Edits to a minibinder against an IrrE N-terminal-like domain-containing protein

The target was an IrrE N-terminal-like domain-containing protein.

Target sequence: MRHHNHLTQSQNINDSLDKIVNFFNEIGISWSFGNVNSSTFLPGIEVKHGALVIDRQKLKHPGDLLHEAGHIAVTTRLKRLKFCGDAKSIGHKGGEEMAAIAWSWAALNYIGLSPEVVFHQQGYKGASESLIDAFENQGGFGHPLLSYWLMCEPQGTLGGYPKMSRWLREN

Starting binder sequence: VISKEELFDLVDEYIDVIFDGDPDPIAKFLEKLESEDVTKFLEEEDDEPFKQLIISMKRFLKRLLKKKK

Backbone model:
């Protein structure tokens, strides 16, 4: 008799990571495996020159990669190579934060990941359930900026958000 | 009347309150977004995506407050 063993959580983390980096390859976000300082805001994730450095030993939540990728994605093409470390260091404010959240929701839908992969209990200080409800049932927020940046058609139109027409902001 | 830059600064100042779960700061954020100054600015603003950004944030904050009761 074969047991379904408890490597399922570790397997699910690796399966999610594989799907996420395959998505990065598809849309053109650069990434690599490496060592990341234990003091980074998101465990096991660092941004260097617009690329994600992923520390497999320190990474706890693969969905955090989609949040950081959201910040990279909503950075203009000309500024993206200057993106190192904290998104606030490249001038991201509340608008870009809302847009990155909306972007990560669209990415979840495209990849076919469970919302809890990105909006997990240890992120967003307990707001994760409310965020999932907002996007599943109430249309979400932040996506009007994605439309403004010509990354998607407006929500409610044919082919509109959360369907994306461009994953990386041009201007 | 509030400027577009001042409205973005308001959002940046308050956005983190949605992550704390405390209804009092969330209610204060919503109150500021519903103020007469913001309302008048949005009535005259031509930037439709920017207006929809603020409208969607107000909708989300109202939803959060309804759940907290």
């Amino acid at each position: 008799m074969r047991h379904h063993n408890h490597l399922t959580q570790s397997q699910n983390i690796n399966d999610s990571l594989d799907k996420i980096v395959n998505f990065f390859n598809e849309i053109g976000i650069s990434w690599s495996f490496g060592n990341v300082n234990s003091s980074t805001f998101l465990p096991g994730i660092e941004v260097k020159h617009g690329a994600l450095v992923i520390d497999r030993q320190k990474l706890k939540h693969p969905g955090d990669l989609l949040h950081e990728a959201g910040h990279i994605a909503v950075t203009t093409r000309l500024k993206r190579l200057k993106f190192c470390g904290d998104a606030k260091s490249i001038g991201h404010k509340g608008g870009e934060e809302m847009a990155a959240i909306a972007w990560s929701w669209a990415a979840l839908n495209y990849i076919g990941l469970s919302p809890e992969v990105v909006f997990h209990q240890q992120g967003y200080k307990g707001a994760s359930e409310s965020l999932i409800d907002a996007f599943e049932n109430q249309g979400g927020f932040g996506h009007p900026l994605l439309s403004y940046w010509l990354m998607c058609e407006p929500q409610g139109t044919l082919g509109g958000y959360p369907k994306m027409s461009r994953w990386l902001r041009e201007n | 009347v509030i400027s577009k830059e001042e409205l973005f600064d308001l959002v940046d100042e308050y956005i983190d309150v949605i992550f704390d779960g405390d209804p009092d700061p969330i209610a204060k954020f919503l109150e500021k977004l519903e103020s007469e100054d913001v309302t008048k600015f949005l009535e005259e603003e031509d930037d439709e995506p920017f207006k929809q950004l603020i409208i969607s944030m107000k909708r989300f904050l109202k939803r959060l407050l309804k759940k907290k009761k």

All structures and binding outcomes here were predicted by computer, not measured.

The first mutant carried I18M, in helix 1 of the starting binder, a parent with no reliable placement on the target and so no contacts to read. At a glance, the edit seemed neutral for predicted binding. The mutant could not be placed reliably either, and the parent was kept.

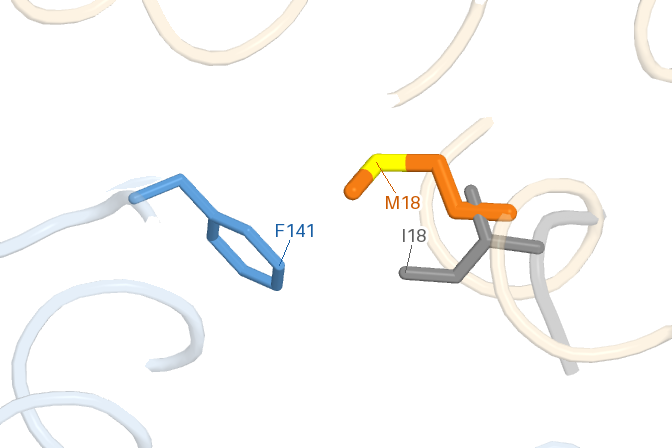
I18M near target F141, with the old side chain gray, the new one orange and target residues blue. These views use one predicted model apiece and draw its polar contacts as dashes; the text follows the consensus of the predictions, so the two can differ.

L53Y put a larger, aromatic side chain in helix 4, where the leucine's partners were unknown. Carrying it, the binder was predicted to bind worse than the parent. Its position remained uncertain, so no contacts could explain the decline, and L53 stayed.

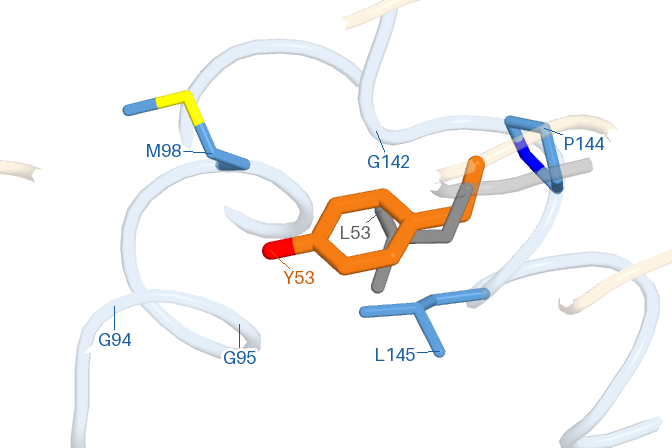
L53Y with target G94, G95, M98, G142, P144 and L145.

F60Y added a hydroxyl to a helix 4 ring that likewise had no assignable contacts. With this edit applied, binding was expected to strengthen greatly. The binder now took up a defined position, with Y60 hydrogen-bonded to target S130 and resting against target L131, A134 and F141. The hydroxyl may have favored one orientation by giving a mostly nonpolar ring a polar partner. This mutant became the parent.

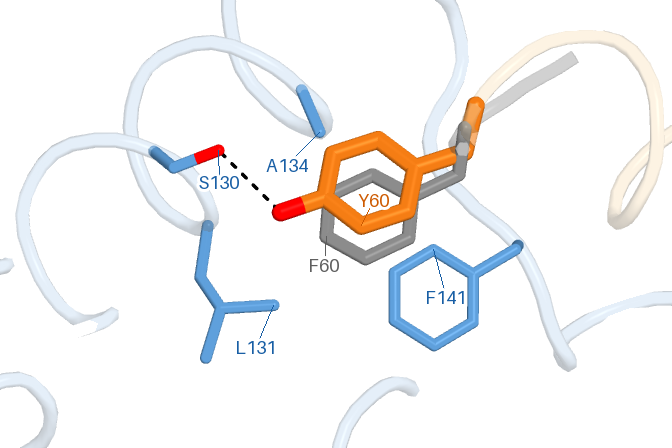
F60Y with target S130, L131, A134 and F141.

I15M replaced a helix 1 isoleucine that lay against target G94, E97 and M98. Judged against the parent, it conferred much poorer predicted binding. M15 kept target G94 and M98 but not E97. Binder D20 gained a salt bridge to target K125, yet binder Y14 and I18 both lost target F141. The branched, stiffer isoleucine probably seated the helix better, and it was retained.

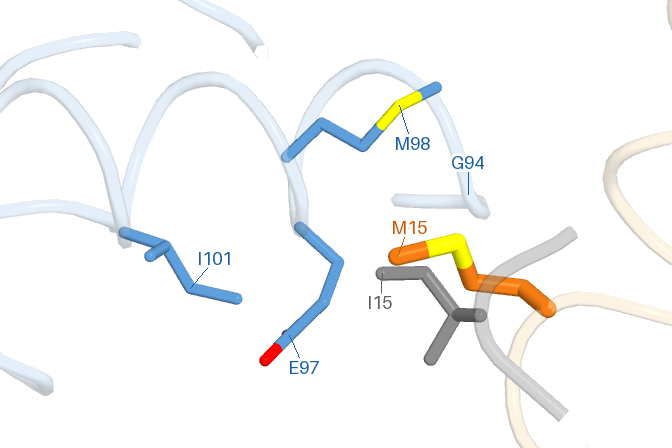
I15M with target G94, E97, M98 and I101.

L64K placed a charge in helix 4, where leucine only grazed target S130. The modeled complex suggested far looser binding than the parent's. K64 formed a hydrogen bond to that serine, but binder Y14 lost target M98 and F141, and binder I15 lost target E97. The new bond apparently could not repay the lost packing, and the edit was dropped.

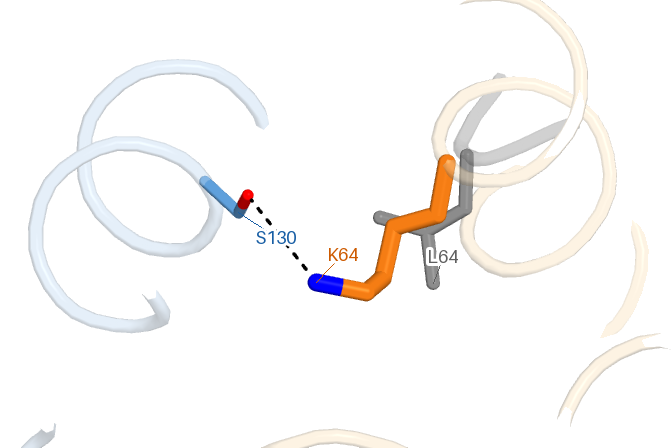
L64K beside target S130.

S56Q lengthened a small polar residue of helix 4 that touched target F141. In the prediction, it seemed to help binding greatly. Q56 lay against target F141 and P144 and hydrogen-bonded to target H143 and the G142 backbone. Binder F8, V11 and P49 gained contacts with target L145, G94 and P144, respectively, although binder R59 lost its bond to the target G140 backbone. Glutamine's amide likely reached partners too distant for serine. This mutant, carrying F60Y and S56Q, became the parent.

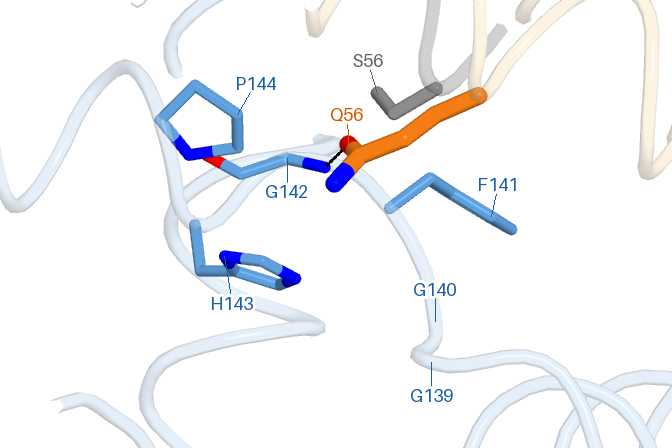
S56Q with the target stretch from G139 to P144.

F50E exchanged a helix 4 ring, which leaned on target Y148, for an acid. With glutamate there, the binder was computed to bind less well than the parent. E50 found no lasting partner, and binder I18 lost target F141. A charged side chain was probably a poor substitute for ring-against-ring packing, and F50 stayed.

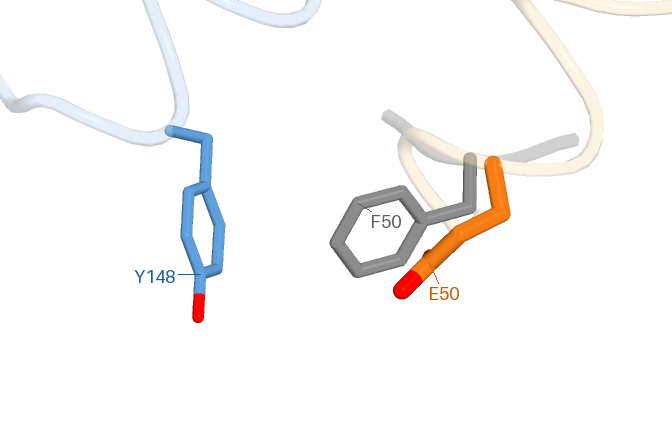
F50E beside target Y148.

Q52M altered a helix 4 glutamine that rested on target P144. Once it was applied, binding was expected to persist about unchanged. M52 met the same proline, suggesting that this contact needed the side chain's length more than its amide. The edit was not carried forward.

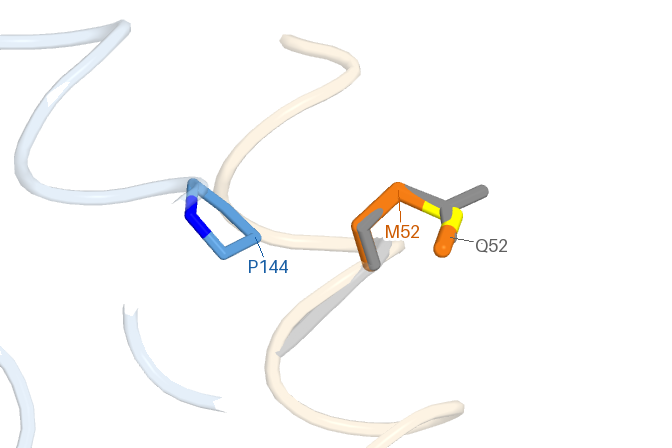
Q52M beside target P144.

Q56L removed the amide that bonded to target H143 and the G142 backbone, on a side chain that also touched target F141 and P144. Relative to the parent, it diminished predicted binding. L56 still packed against target F141, H143 and P144, but without the hydrogen bonds. This supported the idea that glutamine's polar tip mattered as well as its size, and Q56 was kept.

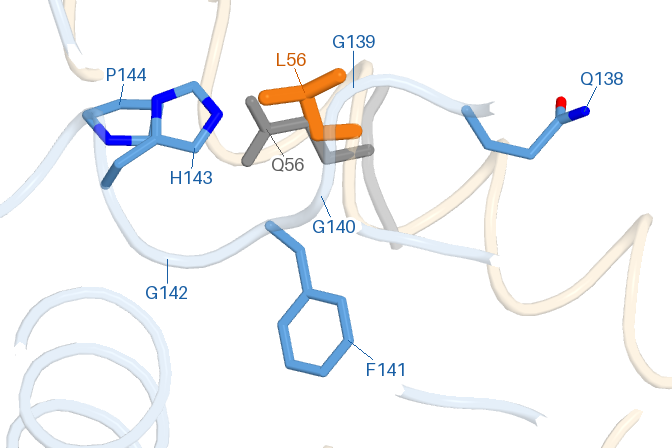
Q56L with the target stretch from Q138 to P144.

M57L introduced a branched side chain where helix 4 met target M98. The model pointed to much looser binding than the parent's. L57 still touched target M98, and binder L53 now did too, but binder V11 and Y14 lost it. Leucine's shape may have disturbed how the two helices shared this methionine. The parent stood.

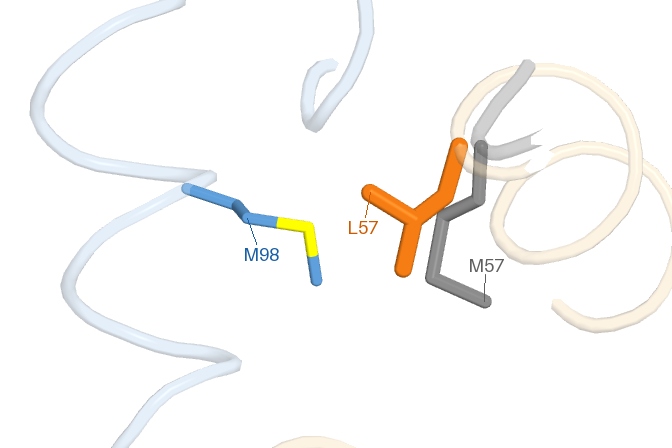
M57L beside target M98.

Y14M replaced a helix 1 ring that spanned target M98 and F141. It seemed to hurt predicted binding badly. M14 reached only target M98, while binder I18 lost target F141 and binder F19 lost target L131. The broad ring probably both bridged the patch and steadied its neighbors, and Y14 was retained.

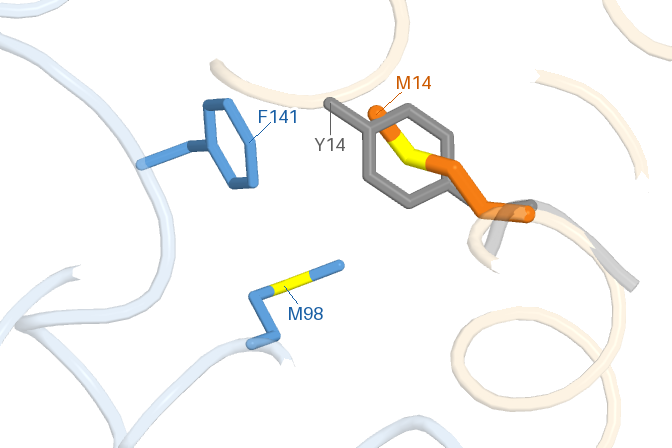
Y14M with target M98 and F141.

R63Q neutralized a helix 4 arginine that formed a salt bridge with target D133 and lay against target Q138. Carrying it, the binder was predicted to bind far worse than the parent. Q63 hydrogen-bonded to target D133 and the S130 backbone and touched target A134, while binder F8 lost target L145. Neutral hydrogen bonds apparently could not stand in for the charge pair, and R63 stayed.

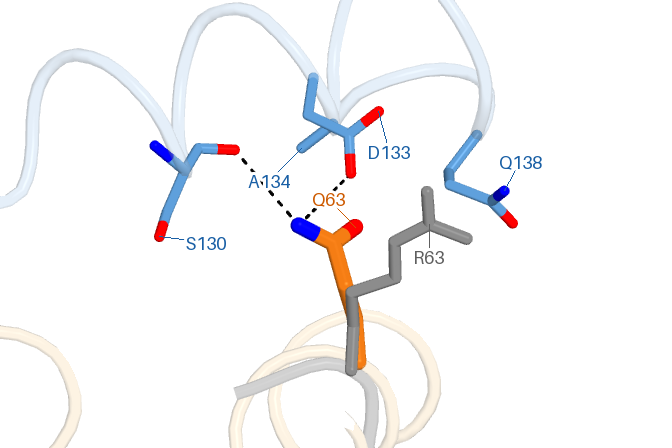
R63Q with target S130, D133, A134 and Q138.

F19Y added a hydroxyl to a helix 1 ring nestled among target I101, Y124, A127 and L131. With this edit, binding was expected to remain much the same. Y19 kept target Y124 and traded the other contacts for packing and a hydrogen bond with target E97. Gain and loss may have roughly canceled, and the parent was kept.

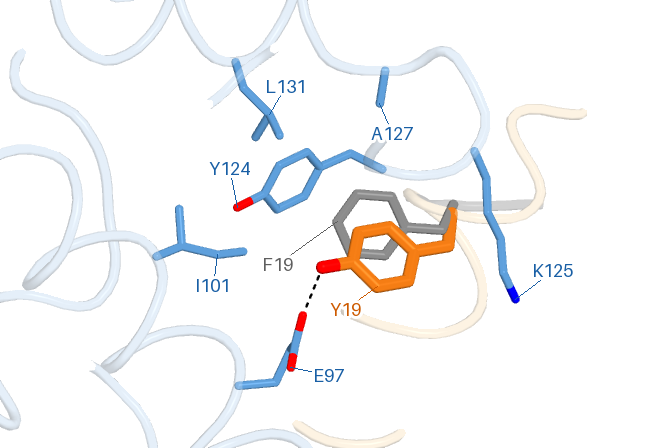
F19Y with target E97, I101, Y124, K125, A127 and L131.

P49G removed a helix 4 proline that sat against target P144 and Y148. Compared with the parent, it conferred sharply reduced binding in the model. The binder could no longer be placed with confidence. Glycine offers no side chain for packing and frees the backbone, and either effect could have been responsible. P49 stayed.

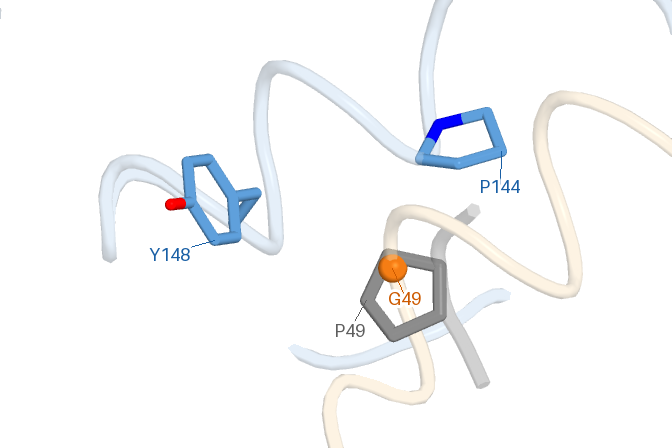
P49G with target P144 and Y148.

F19D put a short acid in place of the ring that contacted target I101, Y124, A127 and L131. The modeling suggested far weaker binding than the parent's. This mutant also lacked a dependable position on the target. Since tyrosine had been tolerated, the likely trouble was losing the ring and bringing a charge to a largely nonpolar patch. The edit was discarded.

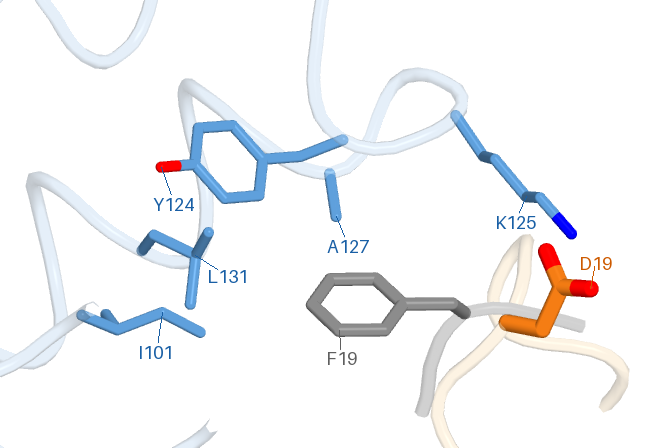
F19D laid onto the parent's pose, with target I101, Y124, K125, A127 and L131.

F8W enlarged a helix 1 ring that rested on target L145. The edit seemed to harm predicted binding severely. W8 only brushed that leucine, and despite some new contacts elsewhere, binder V11 lost target G94 and M98 and binder F50 lost target Y148. The bulkier ring may have shifted both helices, and F8 was kept.

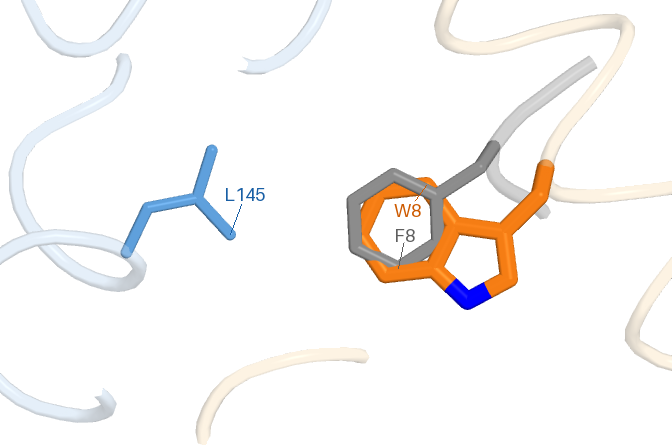
F8W beside target L145.

The best design overall carried F60Y and S56Q. It had a confidently modeled interface and was predicted to bind far better than the starting binder.

Final binder sequence: VISKEELFDLVDEYIDVIFDGDPDPIAKFLEKLESEDVTKFLEEEDDEPFKQLIIQMKRYLKRLLKKKK

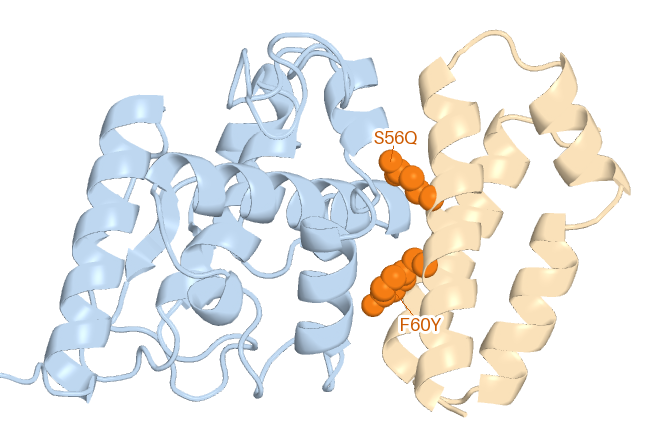
The final complex, with the target pale blue, the binder pale orange and the side chains changed by F60Y and S56Q as orange spheres.

Against this target, the predictions favored a binder whose helices 1 and 4 shared a nonpolar surface around target M98 and F141. On binder helix 1, that meant phenylalanine at 8, a bridging tyrosine at 14, branched isoleucine at 15 and an aromatic ring, phenylalanine or tyrosine, at 19. On helix 4, it meant proline at 49 and phenylalanine at 50 against target Y148, methionine at 57 against target M98, and probably leucine at 53, which was varied only before the binder had a defined position.

The favored polar groups also lay on helix 4: glutamine at 56 reaching target G142 and H143, tyrosine at 60 beside target S130, and arginine at 63 paired with target D133. The hydrogen bond first seen for binder Y60 was absent from the final model, so the reason for its benefit remained uncertain. Binder position 52 accepted glutamine or methionine. The predictions disfavored acids in place of the rings at 19 and 50, glycine at 49, extra bulk at 8, lysine at 64, and even mild changes of shape at 15 and 57.